Tuning a minibinder against a plasmid replication origin-binding domain

The target is a plasmid replication protein origin binding domain-containing protein from Bacilli.

Target sequence: MTKNRLDQIKNRTIMYTNQIDTLEALGLPTTRDELFEHFKTTFEPLYIAAILHDKDIGLDGSTVKPHFHVGMRFENPISITAQAKKINDRYQNFIAFDGINRNNTNNMMSYLTHQTKDSQSKFQYSPHDVKANFNYSEWLEMSGGSIAISRKAEINTLLKEFGDIENV

Starting binder, 77 residues: MTAAERYRAAFEEGFGKSQFALFDLIPELGNAPVDVLRALAEGPEDSEYSEIIVELARRELAKVDPEMAAEVERARQ

Structure prediction before any mutation:
């Protein structure tokens, strides 16, 4: 009997990952901008950011198939199984971040351009490759290690409430 | 080390150190050869996270060889 414990977790911070060929087979958009708009309309996240990764190097040293990452932050905790059903996909592509503070949302959004600690050896995508419903480039400068003295506390305050509450 | 063993090792490292390692493994399955997909789809399923990689490998295997994917599923039950 397979446990579905991961598919029953509710979280505010969700990342969707899928290859272009799988999106096409599901009848989903295969461009960054169209996928962004579709997910924004379908899931209604508070924050959403999408990027195409087409320069990643895989375990065998070759370039992996192009794929999207769509990071989403919701106002209320949501079920990944419920979101997957809305687009006729599987919950395994909606991997929820564990954690209950803004650092998990910040880490998820930083992963889109490989600006997390664990991704420094990978191809570093430009912030301009990200389509988002907020100013991603400004957010990354404020949160990602280049501290603008005048803006960091303000940005952290705006993000604080999204990282502090999580229901498992 | 075989490609399947490298994927499994990266999986184990990912869940031990960083959940982001799994995000890398998901797109890599889209490039994986059929024999790697089969080996991953056969298991093991000894943790919540190994179940995820098995299910994702089955998805990719079913795209390229649905009969083999069904054989793997039957053998695991």
């Amino acid at each position: 009997m397979t446990k579905n414990r991961l598919d029953q977790i509710k979280n505010r911070t969700i990342m969707y990952t899928n290859q272009i060929d799988t999106l096409e087979a599901l009848g989903l958009p295969t461009t960054r901008d169209e996928l962004f708009e579709h997910f924004k309309t379908t899931f209604e996240p508070l924050y959403i950011a999408a990027i195409l990764h087409d320069k990643d190097i895989g375990l065998d040293g070759s370039t992996v198939k192009p794929h999207f990452h769509v990071g989403m932050r919701f106002e209320n905790p949501i079920s990944i199984t419920a979101q997957a059903k809305k687009i006729n996909d599987r919950y395994q592509n909606f991997i929820a971040f564990d954690g209950i503070n803004r650092n998990n949302t910040n880490n998820m959004m930083s992963y889109l351009t490989h600006q997390t600690k664990d991704s420094q050896s990978k191809f570093q995508y430009s912030p301009h490759d990200v389509k988002a419903n907020f100013n991603y480039s400004e957010w990354l400068e404020m949160s990602g290690g280049s501290i603008a003295i005048s803006r960091k506390a303000e940005i952290n305050t705006l993000l604080k409430e999204f990282g502090d509450i999580e229901n498992v | 080390m075989t490609a399947a063993e490298r994927y499994r090792a990266a999986f184990e490292e990912g869940f031990g150190k960083s959940q982001f390692a799994l995000f890398d493994l998901i797109p890599e399955l889209g490039n994986a050869p059929v024999d790697v997909l089969r080996a991953l789809a056969e298991g093991p399923e000894d943790s919540e996270y190994s179940e995820i990689i098995v299910e994702l490998a089955r998805r990719e295997l079913a795209k390229v060889d649905p009969e083999m994917a069904a054989e793997v599923e039957r053998a695991r039950q």

All structures and binding effects here are computed rather than measured, and may be mistaken.

1. Y7F with F23W is predicted to harm binding, so the starting design remains the incumbent. Binder Tyr7 rests on target Leu59, and Phe23 nestles among the target's Met15, Ile95, Phe97 and Tyr111. The candidate cannot be placed reliably. Tryptophan may crowd that hydrophobic patch, but either replacement could be responsible.

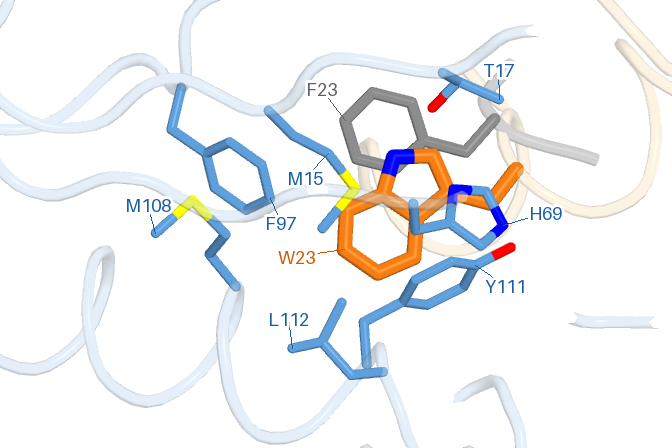
F23W overlaid on the earlier pose near target Met15, Phe97 and Tyr111, with the old side chain gray, the new orange and target residues blue. These views use one predicted model apiece and draw its polar contacts as dashes; only those that persist from model to model count as bonds in the text.

2. After E45L and I52N, predicted binding is far better than the incumbent's, and both carry forward. Binder position 45, in a loop, makes no lasting contact either way. Asn52, in helix 4, keeps isoleucine's packing against target Leu6 and Gln92 and adds hydrogen bonds to Tyr91 and Gln92. An amide plausibly suits these polar neighbours, though its contribution is not isolated.

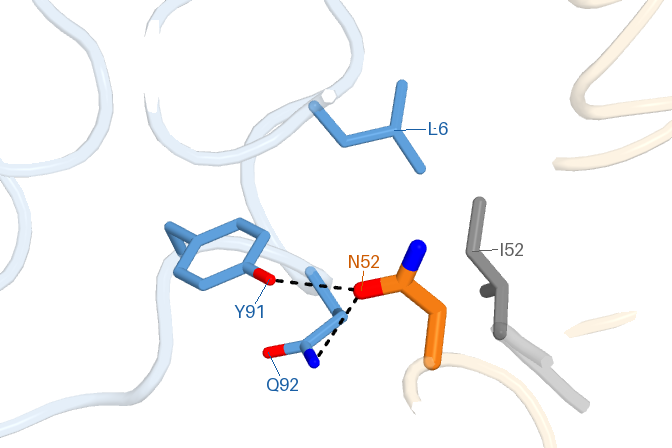
I52N beside target Leu6, Tyr91 and Gln92.

3. With R59Q, predicted affinity falls below the incumbent's. Binder Arg59, in helix 4, forms a salt bridge with target Asp89, hydrogen-bonds to Asn93 and lies against Thr22 and Arg90. Glutamine keeps only the Arg90 packing. Arginine's reach and charge seem worth the nearby positive charge of Arg90.

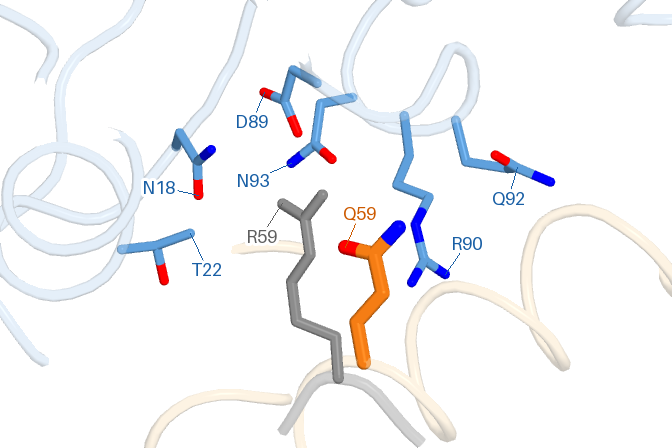
R59Q among target Thr22, Asp89, Arg90 and Asn93.

4. The binder with K63T is expected to underperform the incumbent badly. Its Lys63, further along helix 4, pairs with target Asp21 and hydrogen-bonds to Gln19 and Thr22. Threonine only grazes Asp21 and Thr22, probably because a short, neutral side chain cannot stand in for lysine's long, charged one.

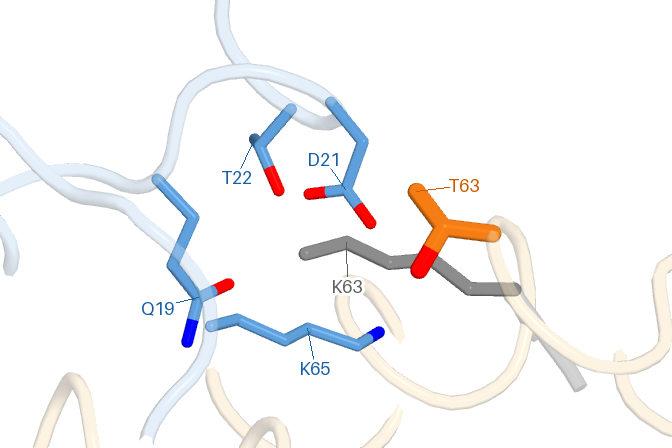
K63T near target Gln19, Asp21 and Thr22.

5. Q19R with L56M yields a binder modelled to grip far less firmly than the incumbent. Binder Gln19, in helix 2, hydrogen-bonds to the backbone of target Ala96 and leans on Phe97, while Leu56 sits against target Gln92. No dependable pose emerges. Arginine may fit poorly along the target strand, but methionine's effect cannot be separated.

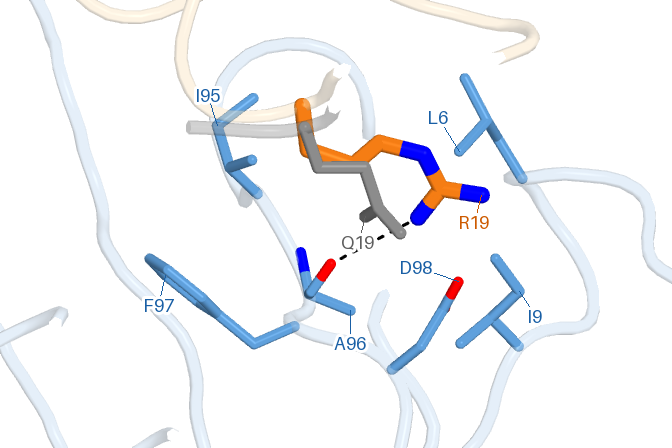
Q19R alongside target Ile95, Ala96 and Phe97.

6. F15V is predicted to benefit binding and joins the incumbent. Binder Phe15, in helix 1, touches target Leu6, whereas valine has no consistent partner. Elsewhere, binder Tyr7 and Glu28 regain contact with target Leu59, while Asn52 loses its contacts with target Leu6 and Tyr91. The smaller residue may let the binder settle differently, but the contacts offer no clear explanation.

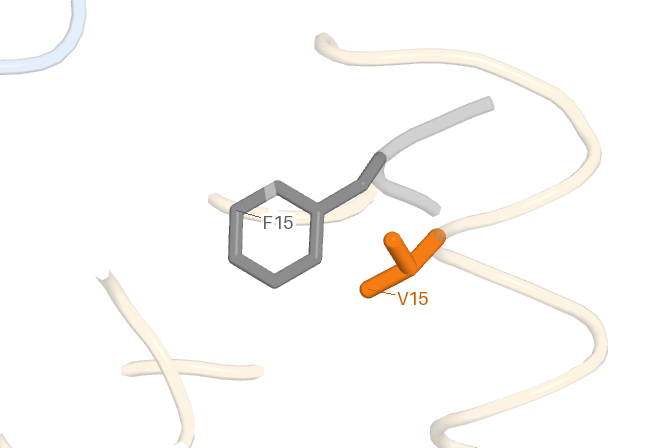
F15V, with the old binder overlaid on the new pose and no target residue close enough to draw.

7. After V64R, predicted binding is far worse than the incumbent's. Neither side chain at this helix 4 position holds a contact with the target. The pose moves, however: binder Gln19 loses the target's Ala96 backbone and Glu51 loses Tyr91, while binder Ser18 gains a hydrogen bond to target Asp118. Nothing local explains the shift.

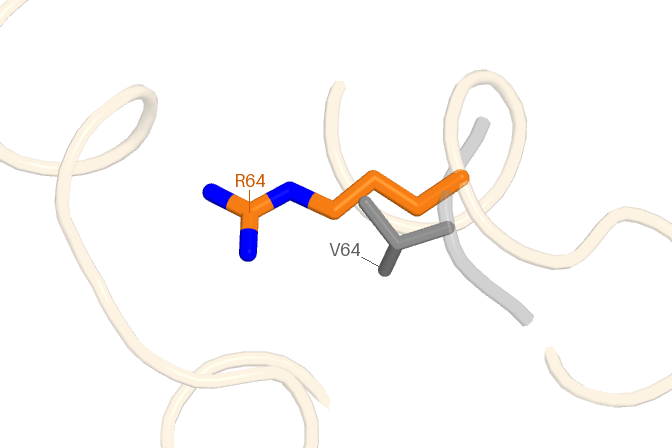
V64R, with the old binder overlaid on the new pose and no target residue within drawing range.

8. With D24S, computed affinity drops sharply relative to the incumbent. Binder Asp24, in helix 2, packs against and hydrogen-bonds to target Tyr111 and forms a salt bridge with Lys122. Ser24 reaches Tyr111 only through its backbone, and binder Gln19 slips off target Phe97. Losing the charge pair may contribute, though this comparison cannot show that it is indispensable.

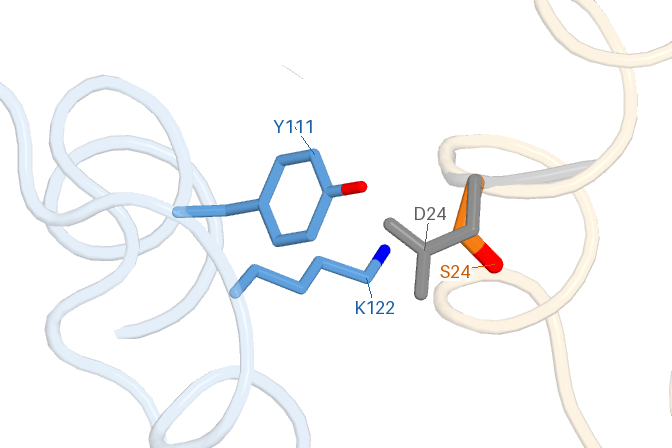
D24S beside target Tyr111 and Lys122.

9. The binder with D24S and E51A is predicted to fall far short of the incumbent. Besides removing the acid at 24, it trims binder Glu51, which lies against target Leu6 and hydrogen-bonds to Tyr91 and Gln92. Alanine's methyl cannot make such bonds, and the pose is unresolved. Since D24S alone already fares badly, the cost of E51A is unknown.

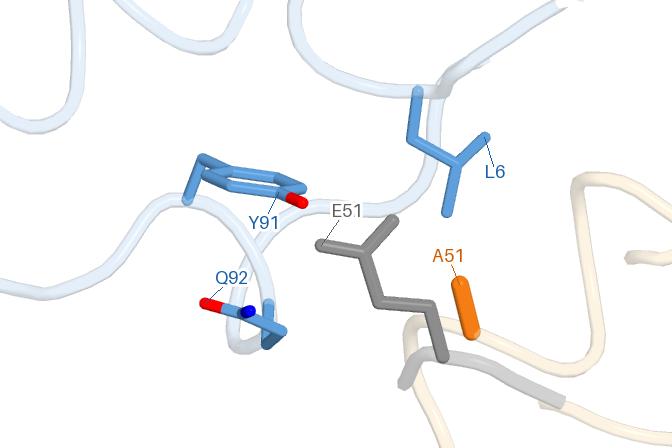
E51A near target Leu6, Tyr91 and Gln92.

10. F23M yields a binder expected to grip about as firmly as the incumbent, which stays. Binder Met23 retains phenylalanine's contacts with target Met15, Ile95, Phe97 and Tyr111, loses Met108 and adds a backbone hydrogen bond to Tyr111. This patch apparently accepts a flexible hydrophobic side chain in place of a ring.

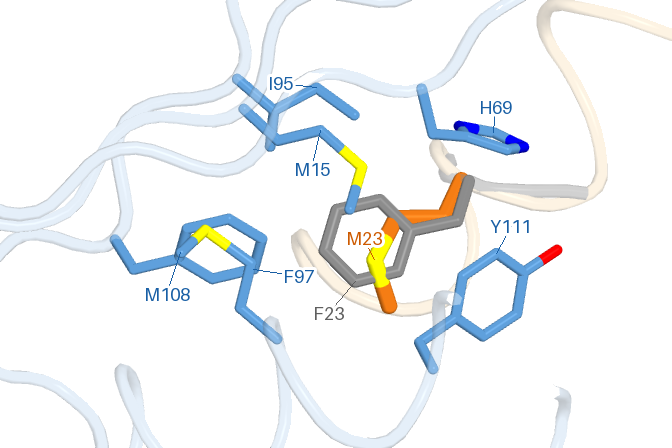
F23M among target Met15, Ile95, Phe97, Met108 and Tyr111.

11. D24S together with V64R is predicted to be roughly inconsequential for binding, and neither is kept. Binder Ser24 only brushes target Tyr111 and Lys122, and Arg64 finds no stable partner. Each replacement alone is strongly unfavorable, and the contacts do not explain why the pair is tolerated. The Asp24 salt bridge therefore looks dispensable in at least this setting.

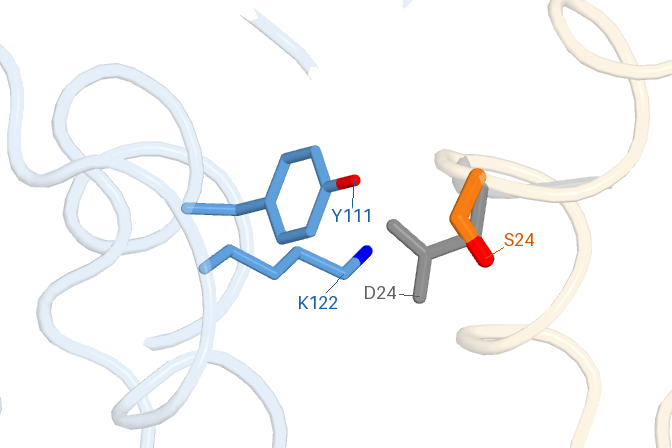
D24S, in the candidate also carrying V64R, near target Tyr111 and Lys122.

12. After E48K and E55T, modelled binding is much worse than the incumbent's. Binder Glu48, in a loop, touches target Met1, and Glu55, in helix 4, forms a salt bridge with target Arg90 and rests on Gln92. The candidate's placement is uncertain. Threonine cannot keep that charge pair, and lysine may be unwelcome near the target's basic N-terminus, so either could matter.

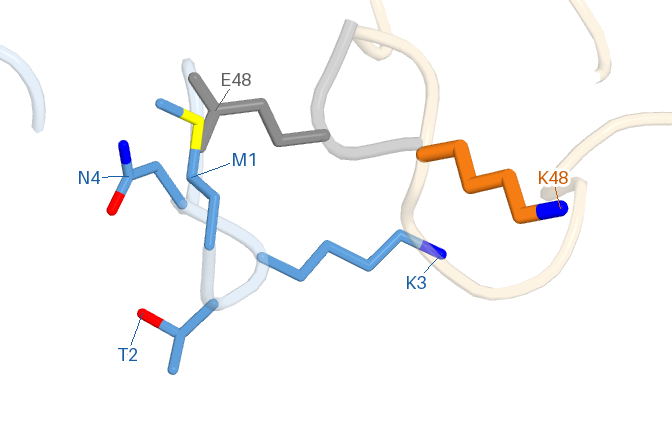
E48K overlaid on the earlier pose near target Met1, Thr2, Lys3 and Asn4.

13. With N52V, predicted affinity falls far below the incumbent's. Binder Asn52 hydrogen-bonds to the backbone of target Gln92, whereas valine only packs against Gln92 and Ile95. Helix 2 contacts also rearrange, with binder Gln19 losing its bond to target Ala96. As isoleucine also belongs to a lower-ranked design, this position seems to prefer a hydrogen-bonding side chain to a branched hydrocarbon.

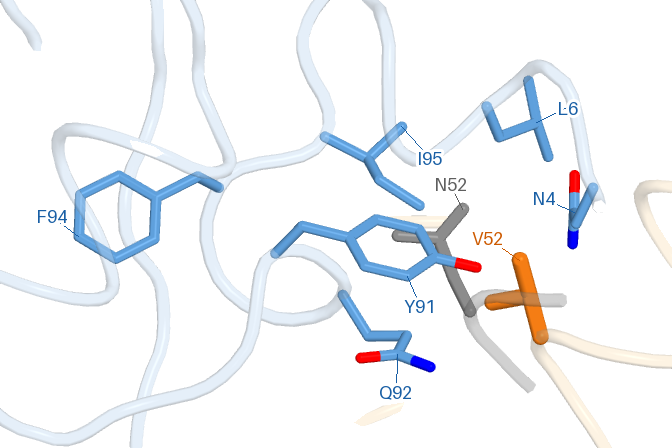
N52V beside target Leu6, Gln92 and Ile95.

14. The binder with D35E and N52H is predicted to outbind the incumbent and takes its place. Binder position 35, in helix 3, has no persistent target contact before or after. His52 preserves the hydrogen bond to the target's Gln92 backbone and adds packing against Leu6, Gln92 and Ile95. A polar ring that does both jobs is the likelier explanation, although D35E may contribute.

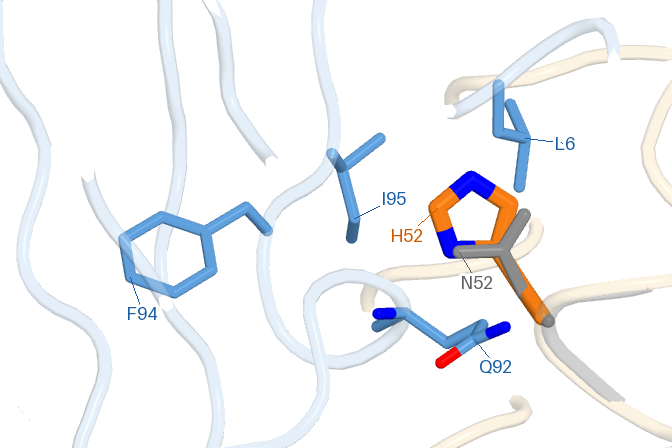
N52H among target Leu6, Gln92 and Ile95.

15. D24E with R58H yields a binder computed to grip less firmly than the incumbent. Binder Glu24 keeps the salt bridge to target Lys122 and the packing against Tyr111, but loses the Tyr111 hydrogen bond. Binder position 58 only skims target Arg90 with either residue. The longer acid may sit less well, but the replacements are not separated.

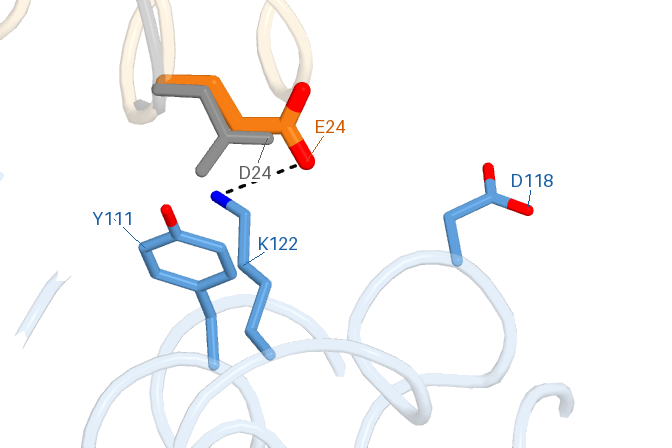
D24E near target Tyr111, Asp118 and Lys122.

16. I26K with E60Q is predicted to harm binding severely, so the incumbent stands. Binder Ile26, in helix 2, lies against target Ile95, and Glu60 pairs with target Lys65. No trustworthy pose results. Placing a charge against a hydrophobic residue and neutralizing a salt bridge are both plausible causes.

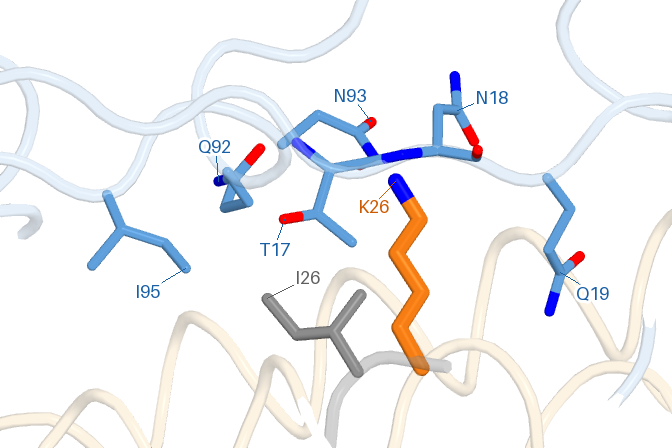
I26K overlaid on the earlier pose near target Thr17, Gln19 and Ile95.

The best design overall is candidate 14, which carries F15V, D35E, E45L and I52H relative to the start. Its predicted binding is far better than the starting design's, and its modelled interface is confident.

Final sequence: MTAAERYRAAFEEGVGKSQFALFDLIPELGNAPVEVLRALAEGPLDSEYSEHIVELARRELAKVDPEMAAEVERARQ

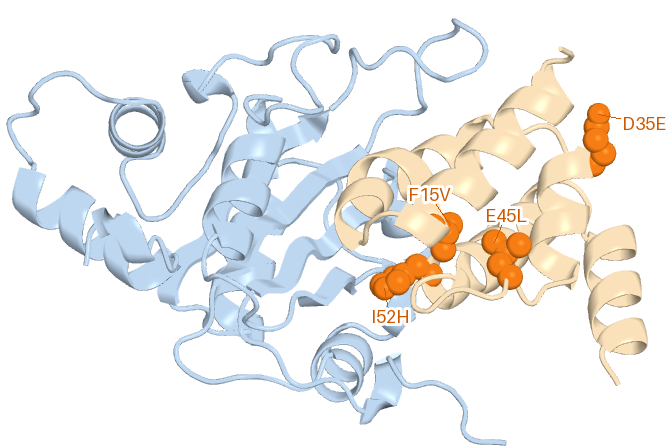
The final complex, with the target pale blue, the binder pale orange and side chains that differ from the start as orange spheres.

The predictions favor a hydrophobic face on binder helix 2, where Phe20, Leu22, Phe23 and Ile26 cover the target patch around Ile95 and Phe97. Position 23 takes phenylalanine or methionine. Beside that face, binder Gln19 bonds to the target's Ala96 backbone, and Asp24 is the safest choice opposite target Tyr111 and Lys122, though serine is tolerated alongside V64R. Binder Tyr7 and Glu28 hold the target's Leu59 loop.

On helix 4, the predictions favor polar and charged side chains. Position 52 does best with a residue that hydrogen-bonds to the target's Gln92 backbone, with histidine adding packing. Binder Arg59 and Lys63 supply long, positive side chains for target Asp89 and Asp21. Binder Glu51, Glu55 and Glu60 meet target Tyr91, Arg90 and Lys65 respectively, though none is tested alone. Away from direct contact, valine is preferred to phenylalanine at binder position 15.

The predictions argue against valine at binder position 52, shorter neutral residues at 59 or 63, and either D24S or V64R alone. Tryptophan at 23, arginine at 19 and lysine at 26 or 48 are also suspect, but each appears only alongside another replacement.